Side-chain substitutions in a minibinder against a 2'-5' RNA ligase

Target, a 2'-5' RNA ligase from unclassified Chloroflexota: MAVTYSIAVFFDEETEQLLRQVWRVLAQSGLSDALYLSNNRPHITLSIYKNIDLEKTIKLLCSLACEFPVMDVSFRAVAIFPNTKDVFLMPSVSVQLMDLEQKLRNAFAKITIKSDTPYFLPGEWTPHCSMANDVRPDLLLPIVQKVMNVITFPLNGKIIGLGLTSYPPVNHLHYCPFTKEEAPEANPAV

Starting minibinder, 63 residues: MSEKEKLQQEFYEVLEEFYQKFGSKNTPLLIDFKDEFQKSPDNFEEQKKLLKKLMEAFIEKMK

Folding the sequences together gives this model.
Amino acid sequence: MAVTYSIAVFFDEETEQLLRQVWRVLAQSGLSDALYLSNNRPHITLSIYKNIDLEKTIKLLCSLACEFPVMDVSFRAVAIFPNTKDVFLMPSVSVQLMDLEQKLRNAFAKITIKSDTPYFLPGEWTPHCSMANDVRPDLLLPIVQKVMNVITFPLNGKIIGLGLTSYPPVNHLHYCPFTKEEAPEANPAV
Amino acid sequence: MSEKEKLQQEFYEVLEEFYQKFGSKNTPLLIDFKDEFQKSPDNFEEQKKLLKKLMEAFIEKMK
Repeated sequence: MAVTYSIAVFFDEETEQLLRQVWRVLAQSGLSDALYLSNNRPHITLSIYKNIDLEKTIKLLCSLACEFPVMDVSFRAVAIFPNTKDVFLMPSVSVQLMDLEQKLRNAFAKITIKSDTPYFLPGEWTPHCSMANDVRPDLLLPIVQKVMNVITFPLNGKIIGLGLTSYPPVNHLHYCPFTKEEAPEANPAV
Repeated sequence: MSEKEKLQQEFYEVLEEFYQKFGSKNTPLLIDFKDEFQKSPDNFEEQKKLLKKLMEAFIEKMK
């Protein structure tokens, strides 16, 4: 069985529910329905692997999550991957998010027997949160317009943790919240 | 994996399979099933009933 593993970051509850509502509106409108009719969650993918050691991977993810605080994210643009016919939101990329992705890539190079996606090589990563994938070309611009009608930009949220997913089918295998104390959340000393 | 997580996994496996088999022809029906499933996140028995109904609808469409 060919199972694919993805490692992604996930959003605070309010942001997630708004993005799920966008998926639902696209499905109800007949524009794009696959994301809503799946077990997926809105996310930003950091890496994809075909073959992993599950126990070592979970330990690695939780160790990395402990090194990072909750991060701010802002979505200010809607974009298209023209070759794959995807519509997506472009996240702001903080230094912390870049650091996380780099540390993940370096650590997985040491433990992964097979890594078969080029999108996470240095200089190749285009971070995105999918709104619609593999759509008919004539629907790309209508979907962009619908997304712009539903979302008030900028959409500001939090990236709160790191997760491991397998597919097909979509299964959420493990979740590690970010726990580093950069400044206590309730401490206004700054 | 908890019994609730297994039930959720099975529901979405059936939903995804139904969608892949018939495409967007049944999207309004599938949205209704998903919406009803999500309304009762802590009601395991209702979610089991919804899964059964989804599977029955899938079988009926295959006739």

The target site comprised a loop bearing Asp33, Ala34 and Tyr36 through Asn39, a helix presenting Arg20, Arg24, Ala27 and Gln28, and a patch around Pro169 and Asn171. The binder met it with helix 1 (contact positions 9 to 19) and helix 2 (24 to 35). All structures and binding changes described here were computed rather than measured.

1. Predicted binding under Glu13 to Ser and Leu30 to Ile was severely impaired relative to the starting design, which remained the baseline. Glu13 had rested against target Pro169, and Leu30 against target Leu37. The candidate could not be placed reliably, so any loosening of these contacts by the shorter or reshaped side chains was only an inference.

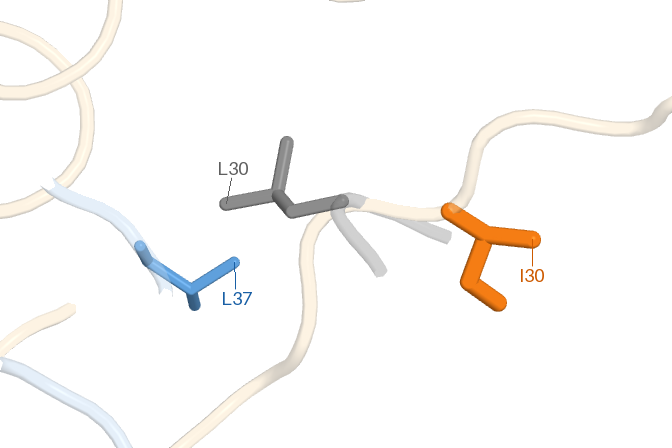
Leu30 to Ile near target Leu37, overlaid on the baseline pose, with the old side chain gray, the new one orange and the target blue. Only one of the repeated predictions is pictured each time, with dashes for its possible hydrogen bonds; a bond that most other predictions lack is treated as absent in the text.

2. With Leu15 to Val and Leu30 to Ala, the modelled complex seemed far more loosely bound. The leucines had met target Leu37 from separate helices. No dependable pose emerged, but shortening both plausibly left that hydrophobic residue poorly covered.

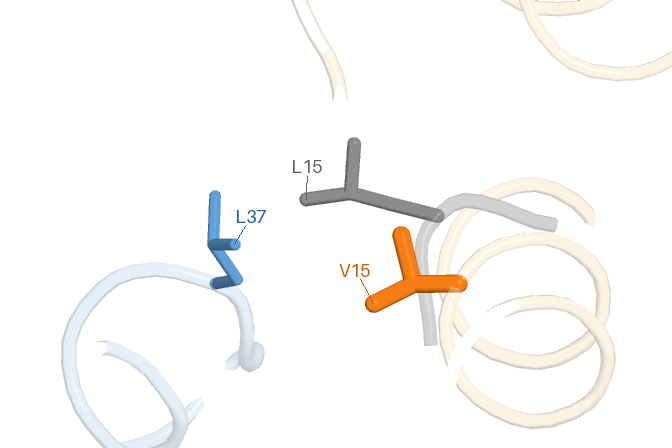
Leu15 to Val near target Leu37, overlaid on the baseline pose.

3. Compared with the baseline, the binder carrying Leu15 to Ile and Thr27 to Trp showed a large loss of predicted affinity. Both original residues had touched target Leu37, and Thr27 had hydrogen-bonded to target Asp33. An indole may not fit where that small side chain sat, although the new arrangement was uncertain.

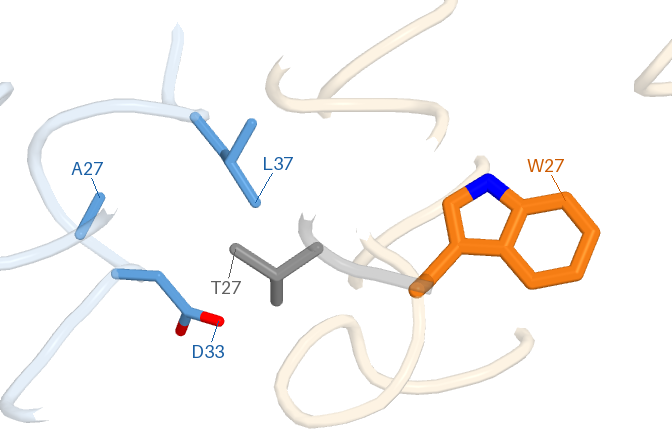
Thr27 to Trp with target Ala27, Asp33 and Leu37.

4. The candidate with Leu30 to Ile and Gln38 to Tyr, both in helix 2, was predicted to bind much more loosely. Leu30 had contacted target Leu37, while Gln38 had only grazed target Tyr36. The new contacts could not be established. Ile30 was shared with candidate 1, casting suspicion on its β-branched shape, but it was never tested alone.

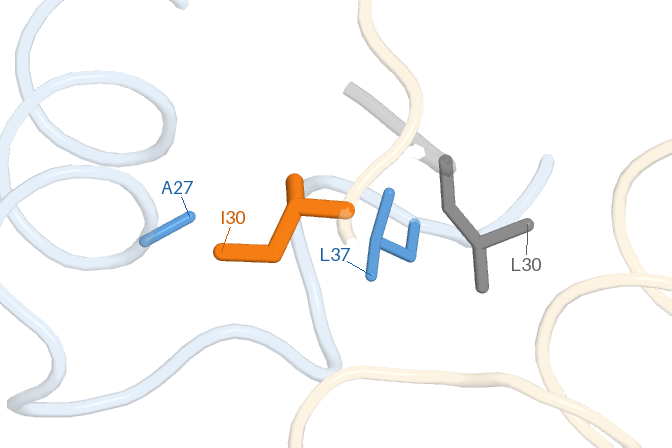
Leu30 to Ile with target Ala27 and Leu37, overlaid on the baseline pose.

5. Computed binding under Gln9 to Thr and Lys34 to Phe was greatly impaired. Gln9 had hydrogen-bonded to target Asn171, and Lys34 to the backbone of target Tyr36. Threonine has less reach and a phenyl ring cannot donate such a bond, so both links may have been lost, though no trustworthy pose showed this.

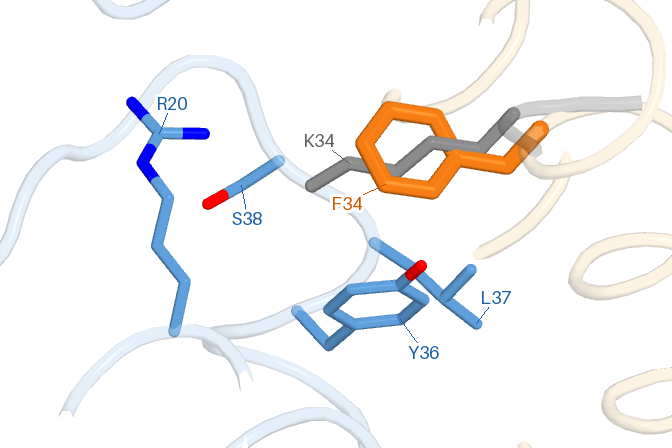
Lys34 to Phe with target Arg20, Tyr36, Leu37 and Ser38.

6. With Ile31 to Leu and Lys34 to Arg, the modelled complex seemed much less tightly bound. Leu31 retained the packing against target Ala27, Gln28 and Tyr36. Arg34 kept the contacts of lysine, including its proximity to the like-charged target Arg20, and added a hydrogen bond to target Tyr36. These contacts did not explain the loss.

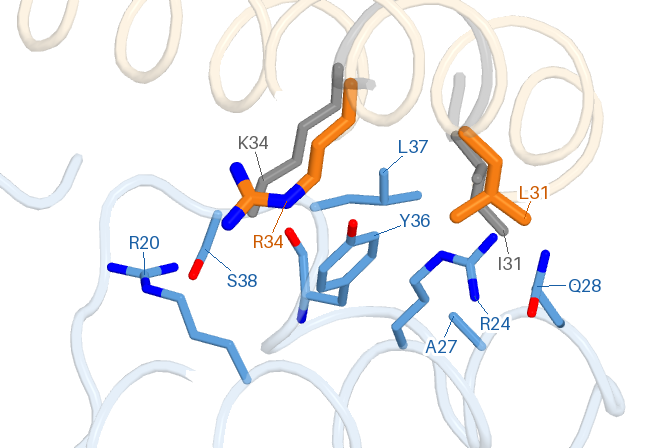
Ile31 to Leu and Lys34 to Arg among target residues including Arg20, Ala27, Gln28 and Tyr36.

7. Relative to the baseline, the binder carrying Tyr12 to Trp and Asp35 to Glu showed a gain in predicted affinity. Tyr12 had lain against target Asn39, whereas the larger Trp12 also hydrogen-bonded to it and reached target Ser38. Glu35 preserved the salt bridge to target Arg24 and the hydrogen bond to target Tyr36. The broader indole contact was a plausible contributor, though neither substitution was isolated. Both were carried into the new baseline.

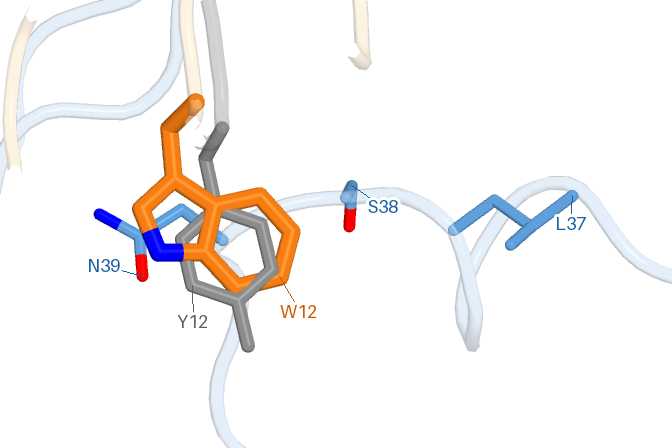
Tyr12 to Trp with target Leu37, Ser38 and Asn39.

8. Predicted binding under Glu16 to Gln and Lys34 to Tyr was strongly impaired. Glu16 had touched target Ser38, Pro169 and Val170 and bonded to the backbone of Asn39 and Val170; Gln16 bonded only to the backbone of target Leu37. Tyr34 exchanged the backbone bond to target Tyr36 for a hydrogen bond to target Arg20. Trp12 gained target Leu37, but Glu13 left target Pro169, suggesting that helix 1 was less well seated.

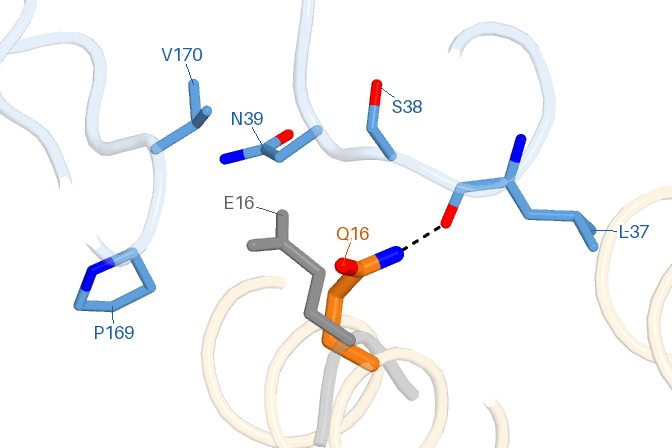
Glu16 to Gln with target Leu37, Ser38, Asn39, Pro169 and Val170.

9. The candidate with Trp12 to Tyr and Leu15 to Ile was expected to bind more loosely. Restoring tyrosine removed the contact with target Ser38 and the hydrogen bond to target Asn39, and binder Glu16 also left Ser38. Ile15 engaged target Leu37 more fully than leucine had. The result was consistent with a benefit from Trp12, although a cost from Ile15 could not be excluded.

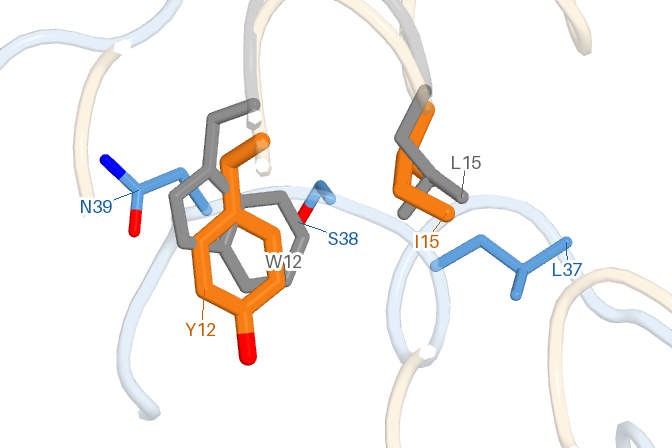
Trp12 to Tyr and Leu15 to Ile with target Leu37, Ser38 and Asn39.

10. With Ser24 to His and Ile31 to Thr, the computed complex seemed far more loosely bound. Ser24 had hydrogen-bonded to target Asp33, and Ile31 had nestled against target Ala27, Gln28 and Tyr36. The candidate's placement was unresolved, but a smaller, polar threonine would probably suit that patch poorly.

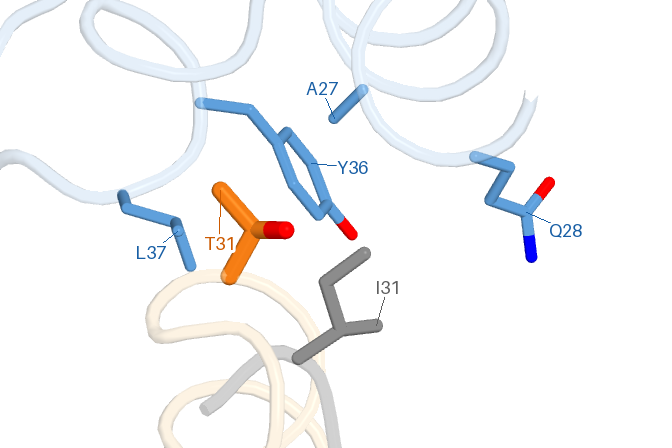
Ile31 to Thr with target Ala27, Gln28, Tyr36 and Leu37, overlaid on the baseline pose.

11. Compared with the baseline, the binder carrying Tyr19 to Arg and Gln38 to Glu gained predicted affinity. Arg19 kept the packing on target Asp33, Ala34 and Leu37 and replaced a hydrogen bond to Asp33 with a salt bridge. Glu38 brushed target Arg20, where glutamine had made no lasting contact. Better charge pairing at either position may have outweighed the loss of hydrogen bonds from Trp12 and Glu16 to target Asn39. New packing by Gln9, Thr27 and Glu35 may also have helped. This candidate became the baseline.

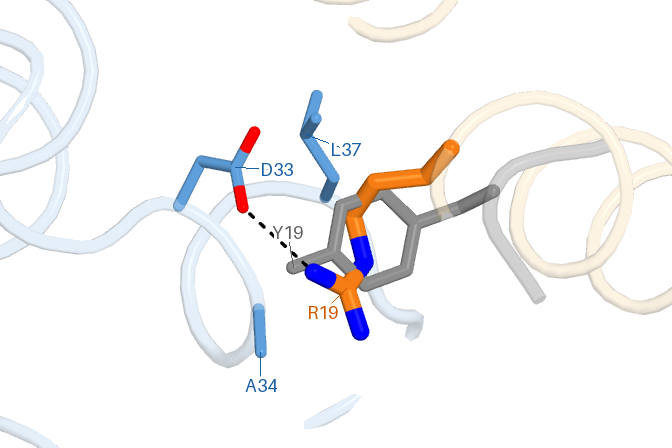
Tyr19 to Arg with target Asp33, Ala34 and Leu37.

12. Modelled binding under Thr27 to Ser and Glu35 to Leu was severely impaired. Ser27 still bonded to target Asp33 but, lacking the methyl group, no longer reached target Ala27. Leu35 gave up the salt bridge to target Arg24 and the hydrogen bond to target Tyr36 for marginal contact, suggesting that these polar partners were better served by a carboxylate.

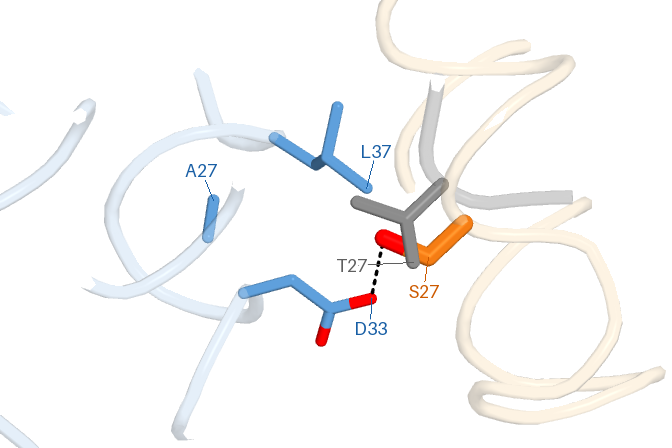
Thr27 to Ser with target Ala27, Asp33 and Leu37.

13. With Ile31 to Phe and Glu38 to Arg, the predicted complex seemed much more loosely bound. Phe31 contacted target Tyr36 and Leu37 but left target Ala27 and Gln28, and neighbouring contacts shifted. Arg38 placed a positive charge near target Arg20. Poor ring fit, repulsion or both could have been responsible.

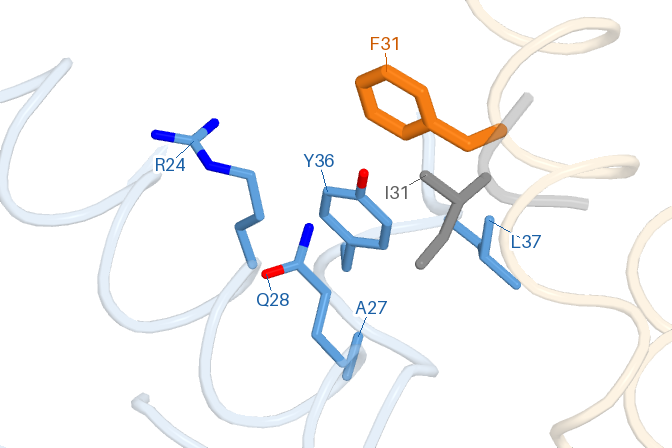
Ile31 to Phe with target Arg24, Ala27, Gln28, Tyr36 and Leu37.

14. Against the baseline, the binder carrying Glu13 to Tyr and Lys34 to Arg showed a loss of computed affinity. Tyr13 still rested on target Pro169, and Arg34 held target Tyr36 as lysine had. Elsewhere, Gln9 left target Pro169, while Trp12 regained its bond to target Asn39. The contacts offered no clear cause.

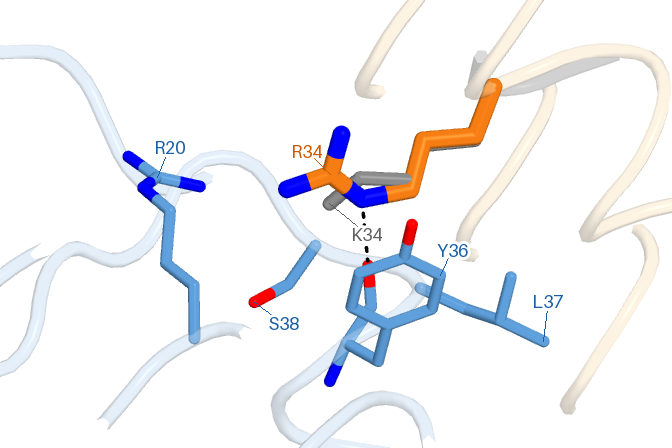
Lys34 to Arg with target Arg20, Tyr36, Leu37 and Ser38.

15. The candidate with Lys34 to His and Lys49 to Arg was predicted to bind far more weakly. His34 retained the backbone bond to target Tyr36 and replaced the like-charge encounter with target Arg20 by a hydrogen bond. Position 49, in helix 3, made no persistent target contact before or after. Glu35 lost its packing on target Tyr36, but this hardly explained so large a decline.

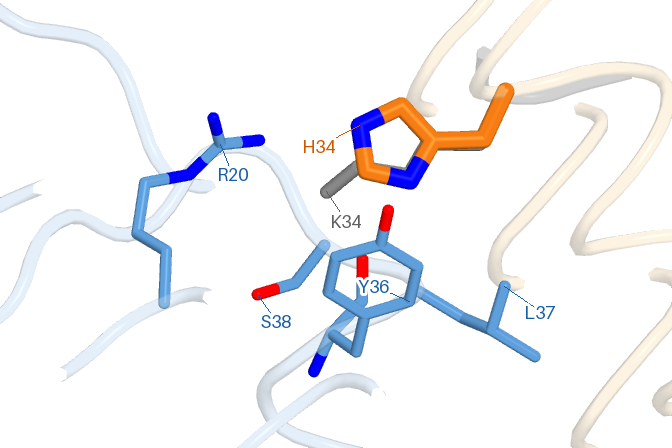
Lys34 to His with target Arg20, Tyr36, Leu37 and Ser38.

16. Expected binding under Glu13 to Ala and Ile31 to Trp was greatly impaired. Ala13 scarcely reached target Pro169, and Trp31 traded target Ala27 for Arg24. Lys34 lost its backbone bond to target Tyr36, and Glu35 its packing on that residue, suggesting that the bulky indole disturbed its helix 2 neighbours.

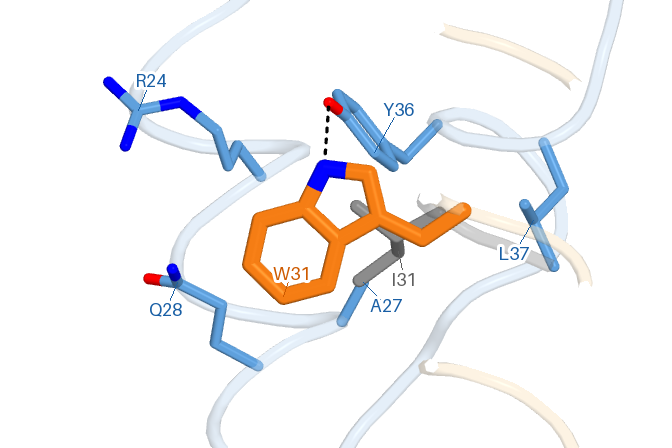
Ile31 to Trp with target Arg24, Ala27, Gln28, Tyr36 and Leu37.

17. With Arg19 to Leu and Leu30 to Pro, the modelled complex seemed far less tightly bound. No reliable pose was obtained. Leucine cannot form the salt bridge to target Asp33, and proline may have distorted helix 2 where it had met target Leu37.

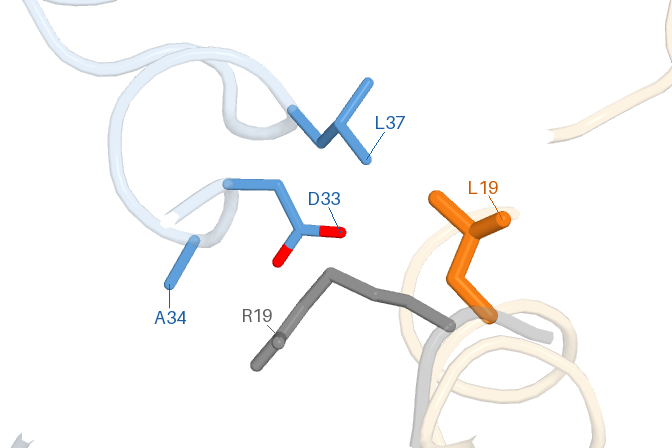
Arg19 to Leu with target Asp33, Ala34 and Leu37, overlaid on the baseline pose.

The best design overall was candidate 11: MSEKEKLQQEFWEVLEEFRQKFGSKNTPLLIDFKEEFEKSPDNFEEQKKLLKKLMEAFIEKMK

It combined Tyr12 to Trp, Tyr19 to Arg, Asp35 to Glu and Gln38 to Glu. Its interface was modelled with confidence, and its predicted binding was far better than that of the starting design.

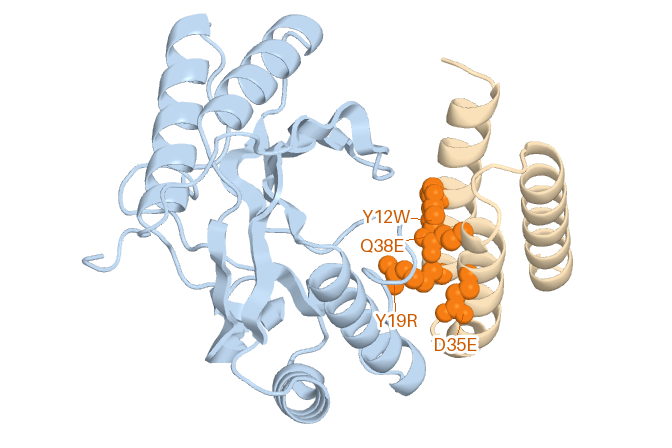
The final complex, with the target pale blue, the binder pale orange and side chains differing from the start as orange spheres.

Because substitutions came in pairs, preferences at single positions remained inferences. The predictions favored nonpolar cover for target Leu37, supplied by binder Trp12, Leu15, Leu30 and the stem of Arg19, with Trp12 extending over target Ser38 and Asn39. They also favored complementary charges: arginine at position 19 for target Asp33, a carboxylate at 35 for target Arg24 and Tyr36, and, less certainly, glutamate at 38 near target Arg20. Binder Thr27 offered a small side chain that both bonded to target Asp33 and touched target Ala27, while Ile31 fitted against target Ala27, Gln28 and Tyr36. Binder Gln9 and Glu13 were long enough to reach target Pro169. Lys34 held the backbone of target Tyr36, and despite the nearby positive charge, every candidate replacing it was predicted to bind less well.

The predictions disfavored candidates that shortened or β-branched the binder leucines at 15 and 30, put proline in helix 2, changed the size or shape of Thr27 or Ile31, removed either salt bridge, or placed a positive charge at position 38.